# A nanobody against a DUF1876 domain-containing protein

The surface this nanobody covers on its target, a DUF1876 domain-containing protein, consists of beta strands and an adjoining loop, where histidines and hydrophobic side chains lie among charged ones. None of these binders has been made or tested, so all structures and binding effects are predictions.

Target sequence: MPHTTEWRVRLHLFEDDDGTTKAHVVLDTGTTALTGHGTAHCHPADANVPEIGDELAAGRALRNIAQRLLNTAERDIEDTGAPRPGTRQATGWPM

Starting nanobody: EVQLVESGGGVVQPGGSLRLSCVASRISELPYVMAWYRQTPGNQRDWLATIVVDGDASYADSVKGRFTVSRDNAKNTVYLQMNSLRPEDTALYYCRDDENDYWGQGTLVTVSS

Predicted starting complex, target first:
């Protein structure tokens, strides 16, 4: 049997009264979380088609989190090959 | 400029409980997505919980069932209720504005027998 892993993606849409739709995406891997967001602004003349704002904001949020995932993978690949001599992490416990 | 201040950390025995608070000041409203993380020396910050403006929350598997995140939007405050604490929960706990990538300075939780 292959091992399977489930990641959960939740998309939240918020429409405010000035014609702005904001979308927030939370990707939950069980051990990490990433977020993405997108916004769409409607002029008053476009306010009678709210589905367009939802689609634009959602699409932008999904594109944003996809790019953040790719950036994370790229950074992790670099870290496997790059020693860090002289890099001082905040390994002490600042208070 | 936005400021996040955690409080409520301390020393507790295994099995005990603590409630952490994170107050966001110098802003008119809490960001839409807020999160809690923790960090031990020499390690990356570990994600614990995320809460959205409508109260919907997600949890890391390691704390699910023991930790509860909540928010009070009227007070610009996020809480982390920690129950059934274990020695491995000892860490510096951070509140994060996930929308703008701002962090607090952290509050220390020590769980020791």
């Amino acid at each position: 049997m292959p091992h399977t892993t489930e990641w959960r993606v939740r998309l939240h849409l918020f429409e405010d009264d000035d014609g702005t739709t904001k979308a927030h995406v939370v990707l939950d891997t069980g051990t990490t979380a990433l977020t993405g967001h997108g916004t769409a602004h409607c002029h008053p003349a476009d306010a009678n088609v709210p589905e367009i704002g939802d689609e634009l904001a959602a699409g932008r949020a999904l594109r944003n989190i996809a790019q953040r995932l790719l950036n994370t993978a790229e950074r992790d690949i670099e870290d496997t090959g790059a020693p860090r001599p002289g890099t001082r992490q905040a390994t002490g416990w600042p208070m | 400029e936005v400021q996040l201040v955690e409080s409520g950390g301390g020393v507790v025995q295994p099995g005990g409980s603590l409630r952490l608070s994170c107050v966001a000041s110098r802003i008119s409203e809490l960001p839409y997505v807020m999160a809690w993380y923790r960090q031990t020396p020499g390690n990356q910050r570990d994600w614990l919980a995320t809460i959205v403006v409508d109260g919907d929350a997600s949890y890391a598997d390691s704390v699910k069932g023991r930790f509860t995140v909540s928010r009070d939007n009227a007070k610009n405050t996020v809480y982390l209720q920690m129950n059934s604490l274990r020695p491995e929960d000892t860490a510096l706990y951070y509140c994060r504005d996930d929308e703008n990538d701002y962090w607090g300075q952290g509050t220390l939780v020590t769980v020791s027998s």

Numbering runs sequentially along each chain and follows no antibody scheme. At the start, all three binding loops (CDR1, CDR2 and CDR3) meet the strands, while the binder's framework Trp47 rests on target Asp28, Thr31, Thr32 and Ala33. Each candidate is built from the running best and compared with it.

1. Is it favourable or unfavourable to give CDR1 lysine in place of Glu29, which has no lasting target contact, and aspartate in place of Tyr32, which lies against target Phe14 and His24? Favourable, by prediction, and both substitutions enter the running best. Asp32 forms a salt bridge with target Lys22 and a hydrogen bond to His24, while Lys29 finds no steady partner. A small acid probably suits this lysine and histidine pair, though neither substitution is tried alone.

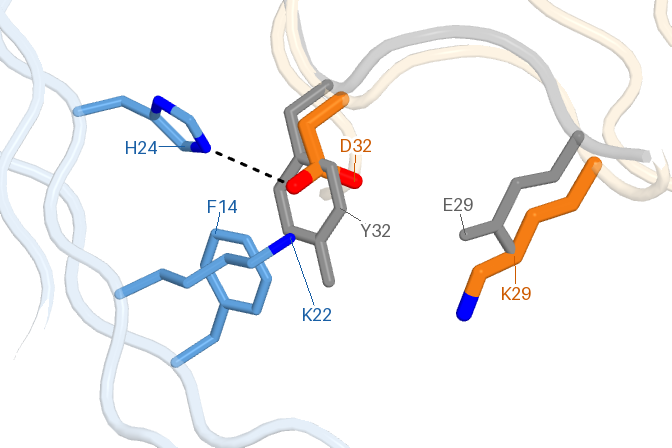
Aspartate in place of Tyr32 and lysine in place of Glu29, with old side chains gray, new ones orange, and target Phe14, Lys22 and His24 blue. Here and below, any dashes link polar atoms that lie close in one sampled model; the text counts only contacts that most of the models share.

2. Might isoleucine in place of Val53, a CDR2 residue resting on target Phe14, be expected to weaken binding? No; predicted binding is similar, and the running best keeps valine. Ile53 meets the same ring, and binder Glu99 gains a salt bridge with target Lys22. The extra carbon seems to add little to a hydrophobic contact that valine already supplies.

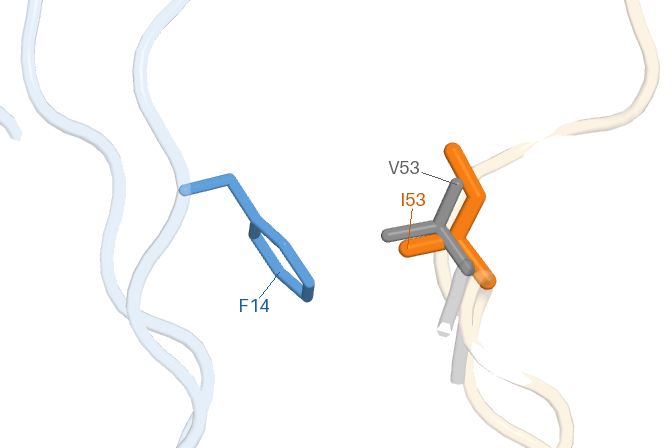
Isoleucine in place of Val53, beside target Phe14.

3. Do we lose predicted affinity with methionine in place of Val33, which sits against target His24 from CDR1, and threonine in place of Ser58, which grazes target Val26 and Asp28 from CDR2? Yes, it is computed to fall sharply. No reliable bound arrangement emerges. Methionine may be too long for valine's space, but either substitution could be responsible.

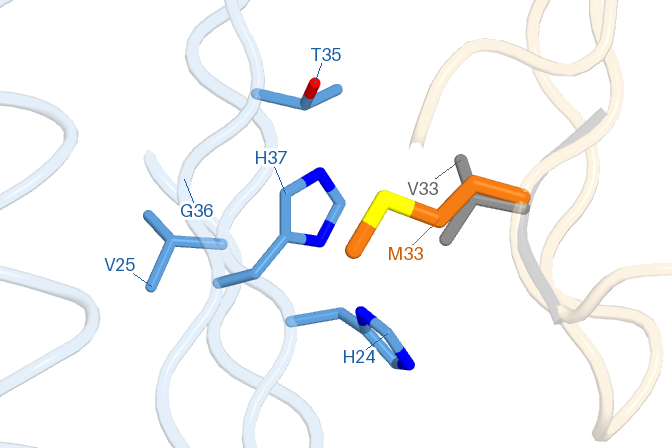
Methionine in place of Val33, overlaid on the earlier pose near target His24, Thr35 and His37.

4. Is modelled binding helped or harmed by lysine in place of Asp32, the CDR1 partner of target Lys22 and His24, together with phenylalanine in place of Ser58, which brushes target Val26 and Asp28? Greatly harmed, in the prediction. The nanobody cannot be placed with confidence. Lysine would set a positive charge against target Lys22, and phenylalanine adds considerable bulk to CDR2, so both are plausible causes.

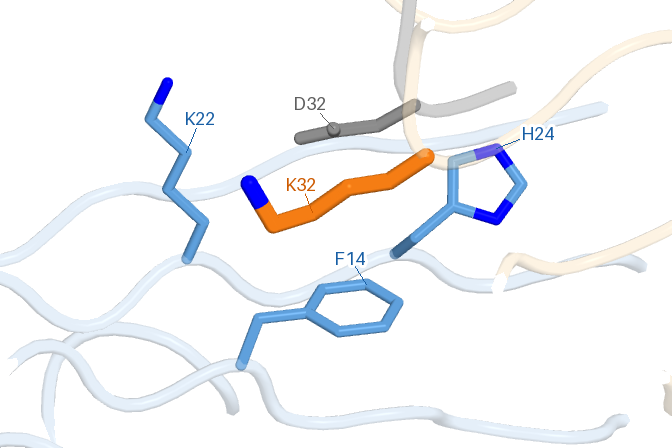
Lysine in place of Asp32, with target Phe14, Lys22 and His24.

5. Might a candidate with only arginine in place of Val33, the CDR1 neighbour of target His24, be expected to bind more poorly? Yes, far poorer binding is predicted. There is no trustworthy complex to inspect, but the loss belongs to this one substitution. A long, charged side chain probably cannot fit where compact valine meets the strands.

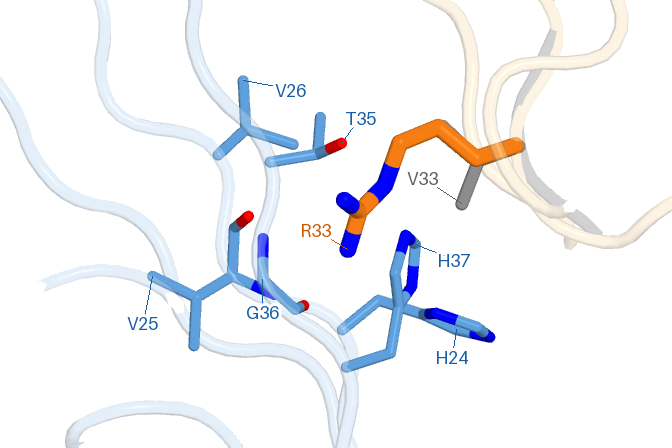
Arginine in place of Val33, overlaid on the earlier pose near target His24, Val26 and Thr35.

6. If we put glutamine in place of Val33, against target His24, and asparagine in place of Asp98, which hydrogen-bonds to target Thr35 from CDR3, do we lose predicted affinity? Yes, the computed loss is large. The binding position becomes uncertain. Glutamine is longer and more polar than valine, consistent with limited room there, although removing the CDR3 charge may also contribute.

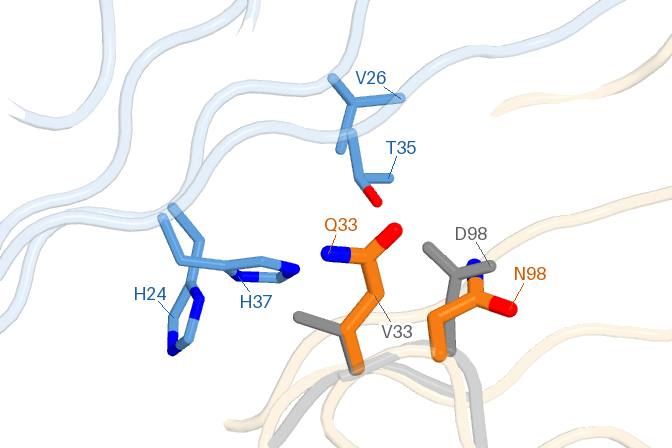
Glutamine in place of Val33 and asparagine in place of Asp98, overlaid on the earlier pose near target His24 and Thr35.

7. Is arginine in place of Thr50, the CDR2 residue lying on target Val26, favourable or unfavourable? Strongly unfavourable for predicted binding. The candidate finds no convincing way to dock. Threonine is short and offers a methyl group to the target's valine, whereas arginine would probably force bulk and charge into that hydrophobic contact.

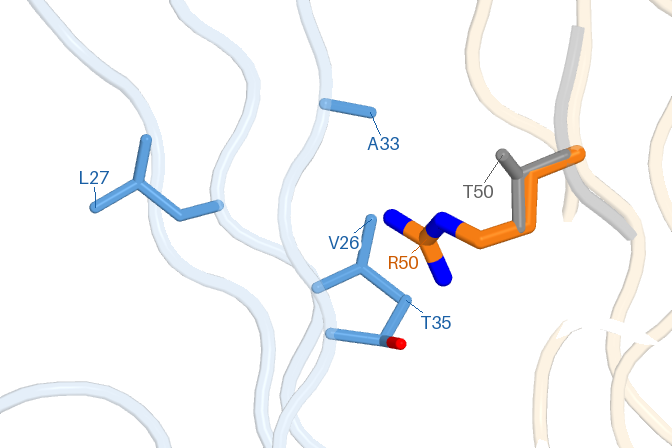
Arginine in place of Thr50, overlaid on the earlier pose near target Val26, Ala33 and Thr35.

8. Might predicted binding suffer with arginine in place of Asp56, which pairs with target Arg10 and hydrogen-bonds to His12 from CDR2, plus lysine in place of Asp98, the CDR3 partner of target Thr35? Yes, much weaker binding is expected. No dependable complex results. Reversing the charge at binder position 56 would turn a salt bridge into repulsion, a likely cost, but the two reversals cannot be judged separately.

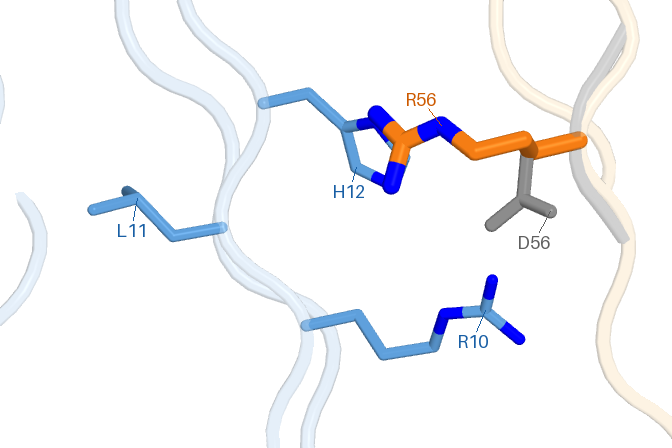
Arginine in place of Asp56, overlaid on the earlier pose near target Arg10 and His12.

9. If we put threonine in place of Val52, which presses on target His12 from CDR2, does computed affinity fall? Yes, steeply, according to the prediction. The nanobody's placement is left in doubt. Threonine has nearly valine's shape, with a hydroxyl replacing one methyl, which suggests that this spot needs a nonpolar surface. Burying a hydroxyl without a hydrogen-bond partner is generally costly.

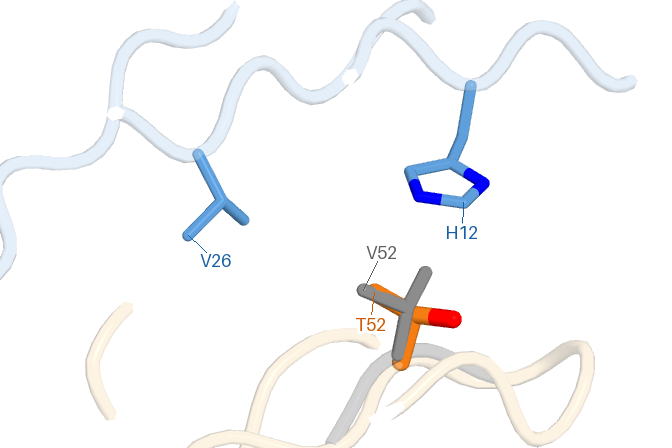
Threonine in place of Val52, overlaid on the earlier pose near target His12 and Val26.

10. Is it favourable or unfavourable to combine tyrosine in place of Val53, on target Phe14, with asparagine in place of Asp98, hydrogen-bonded to target Thr35? Unfavourable; modelled binding is weaker. Tyr53 still meets Phe14, and Asn98 touches Thr35 but loses the hydrogen bond. Binder Ala57 gains a backbone hydrogen bond to target Arg10. The lost bond, the lost charge or the larger ring may outweigh that gain.

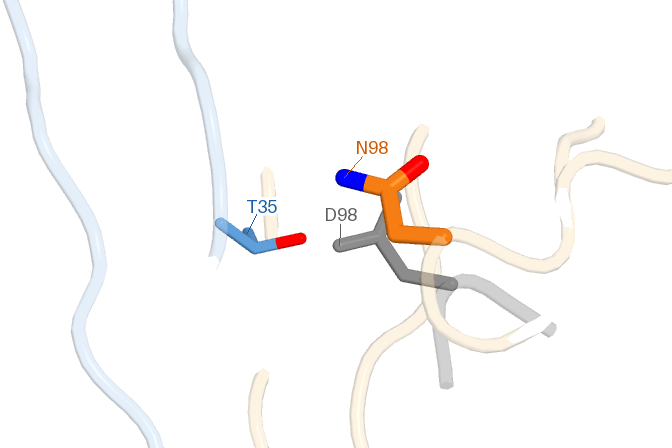
Asparagine in place of Asp98, beside target Thr35.

11. Might we expect poorer binding from histidine in place of Asp54, which hydrogen-bonds to target His12 from CDR2, and histidine in place of Glu99, which lies along target His24 and His37 from CDR3? Yes, it is predicted to be far poorer. No clear binding mode appears. Both substitutions trade an acid for a ring beside target histidines, and either might spoil the fit.

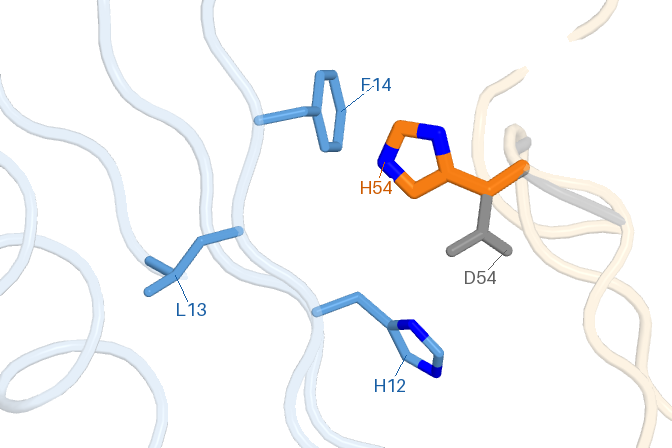
Histidine in place of Asp54, overlaid on the earlier pose near target His12 and Phe14.

12. Do we lose predicted affinity with histidine in place of Val33, where CDR1 touches target His24? Yes, the computed drop is large. The complex cannot be modelled confidently. Methionine, arginine, glutamine and histidine differ chemically but are all larger than valine, so crowding is the simplest shared explanation. The running best is still candidate 1.

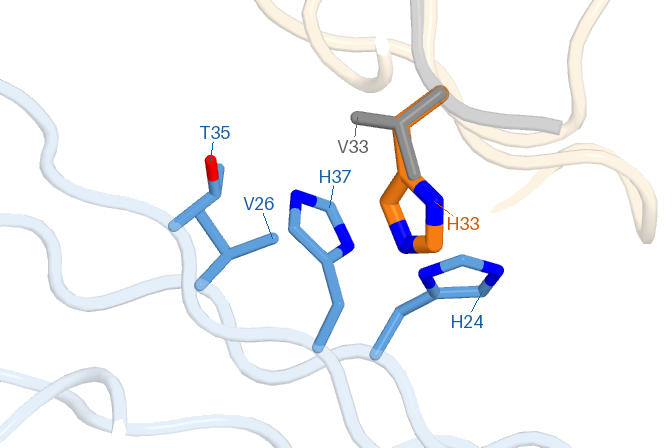
Histidine in place of Val33, overlaid on the earlier pose near target His24, Val26, Thr35 and His37.

13. Is glutamate in place of Asp101, a CDR3 residue without a regular target contact, favourable or unfavourable? Favourable for predicted binding, and this candidate becomes the running best. Glu101 forms a salt bridge with Arg68 on a target helix, and binder Glu99 gains one with target Lys22. Since the charge is unchanged, the benefit probably comes from the reach of one extra methylene group.

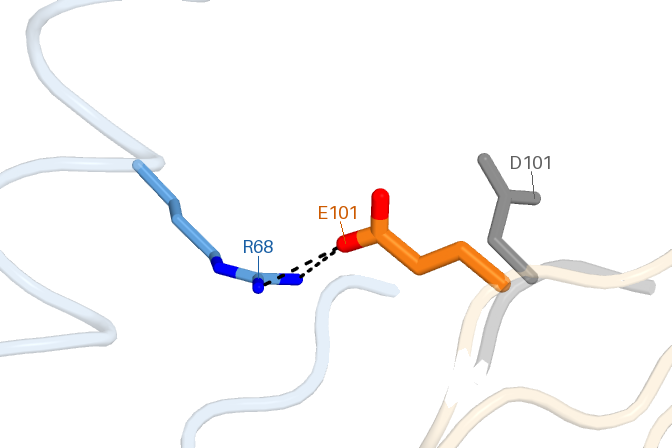
Glutamate in place of Asp101, with target Arg68.

14. Might glutamate in place of Asp98, which now only skims target Thr35 and His37, weaken modelled binding? No; it is expected to stay about the same, and the running best is unchanged. Glu98 settles against Thr35 and makes a backbone hydrogen bond to His37. These closer CDR3 contacts bring no clear benefit, perhaps because a longer side chain costs more to hold still.

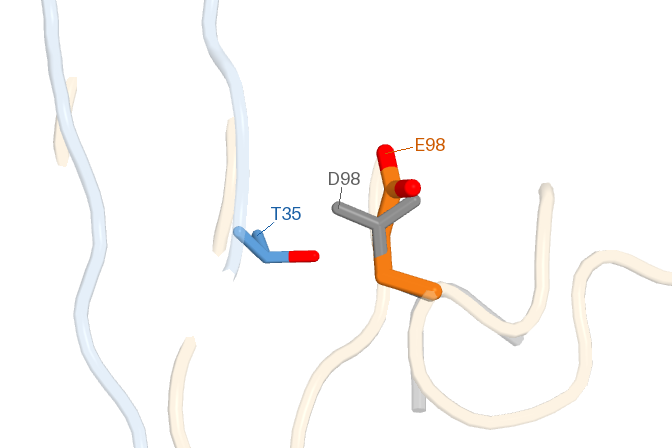
Glutamate in place of Asp98, beside target Thr35.

15. If we put tyrosine in place of Thr50, where CDR2 covers target Val26, do we lose computed affinity? Yes, a large loss is predicted. Tyr50 hydrogen-bonds to target His12 and touches His24 and Val26, but the nanobody shifts. Binder Asp32 leaves target His24 and sits near the like-charged Asp16, and binder Trp47 loses target Thr31. New contacts from binder Lys29 to target Asp17 and binder Val33 to target Phe14 do not compensate. Like arginine, tyrosine seems too large here.

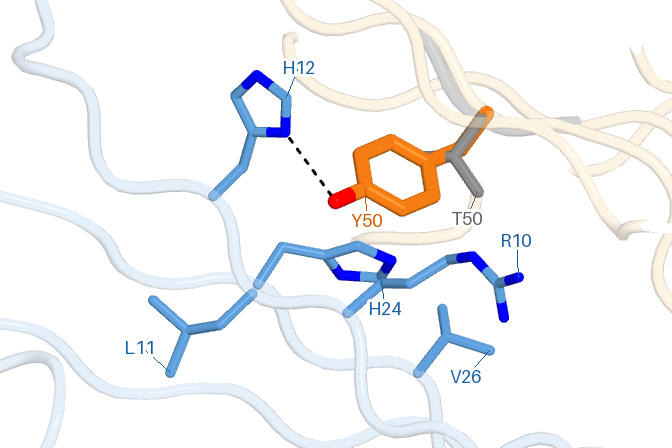
Tyrosine in place of Thr50, with the old binder overlaid on the new pose near target His12, His24 and Val26.

16. Is histidine in place of Val52, which contacts target His12 and Phe14 from CDR2, good or bad for predicted binding? Very bad, as modelled. No credible docking is found. Histidine is larger than valine and, like threonine, more polar, which strengthens the inference that a small hydrophobic residue belongs here.

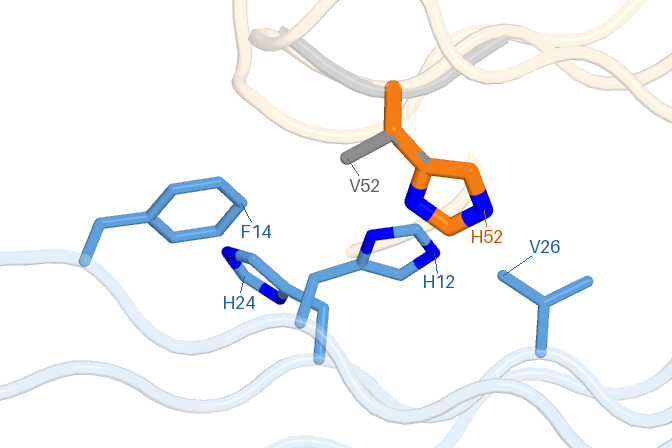
Histidine in place of Val52, overlaid on the earlier pose near target His12 and Phe14.

17. Is the nanobody predicted to bind more poorly with asparagine in place of Ser58, lightly touching target Arg10, Val26 and Asp28, and glutamate in place of Asp98, skimming target Thr35 and His37? Yes, much poorer binding is expected. Asn58 hydrogen-bonds to Asp28 and Glu98 rests on Thr35, while binder Glu99 loses target His37. Glu98 alone looks neutral, so suspicion falls on Asn58 or the pairing. The contacts do not explain so large a loss.

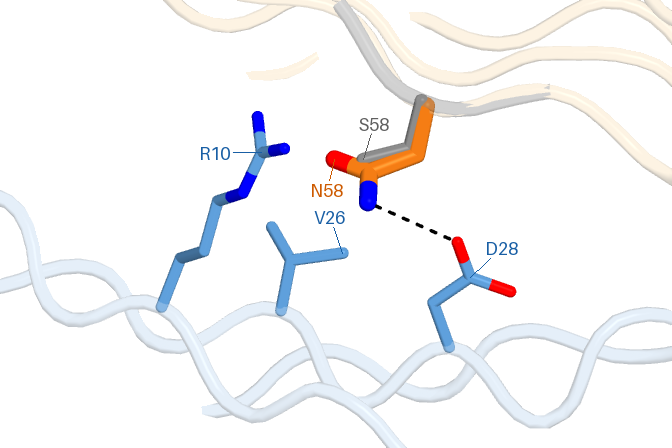
Asparagine in place of Ser58, with target Arg10, Val26 and Asp28.

18. Is it favourable or unfavourable to put asparagine in place of Asp54, now just brushing target His12 and Phe14, and glutamate in place of Asp98, at the edge of target Thr35 and His37? Favourable, by prediction, and both are kept. Asn54 only grazes His12, while Glu98 lies on Thr35 and makes a backbone hydrogen bond to His37. As Glu98 alone changes little, the gain seems to require Asn54, alone or in combination. Shedding a poorly paired charge may help, but the contacts show no clear cause.

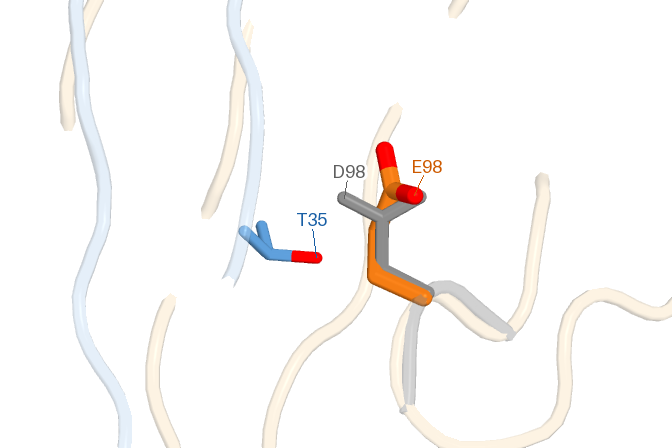
Glutamate in place of Asp98, next to target Thr35.

Candidate 18 is the best overall, with predicted binding far better than the start and a moderately confident interface. It carries Lys29, Asp32, Asn54, Glu98 and Glu101, and in this complex binder Lys29 forms a salt bridge with target Asp16.

Final nanobody: EVQLVESGGGVVQPGGSLRLSCVASRISKLPDVMAWYRQTPGNQRDWLATIVVNGDASYADSVKGRFTVSRDNAKNTVYLQMNSLRPEDTALYYCRDEENEYWGQGTLVTVSS

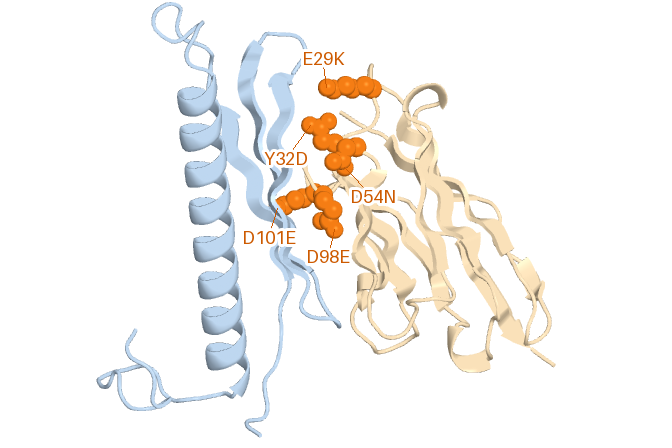
The whole final complex, with the target pale blue, the binder pale orange and side chains that differ from the start as orange spheres.

The predictions favour a binder with a compact centre: Val33 against target His24, Thr50 on target Val26 and nonpolar Val52 on target His12. Beside these, binder Trp47 covers the target loop, and valine or isoleucine at binder position 53 suits target Phe14.

Around that centre, they favour acids that reach the target's positive charges: binder Asp32 and Glu99 for Lys22, Asp56 for Arg10, and the longer Glu101 for Arg68. Neutral Asn54 together with Glu98 also serves the binder well. The predictions argue against larger side chains at binder positions 33 and 50 and polar ones at 52. Less certainly, because those substitutions come in pairs, they discourage enlarging binder Ser58 or reversing the charge of its interface acids.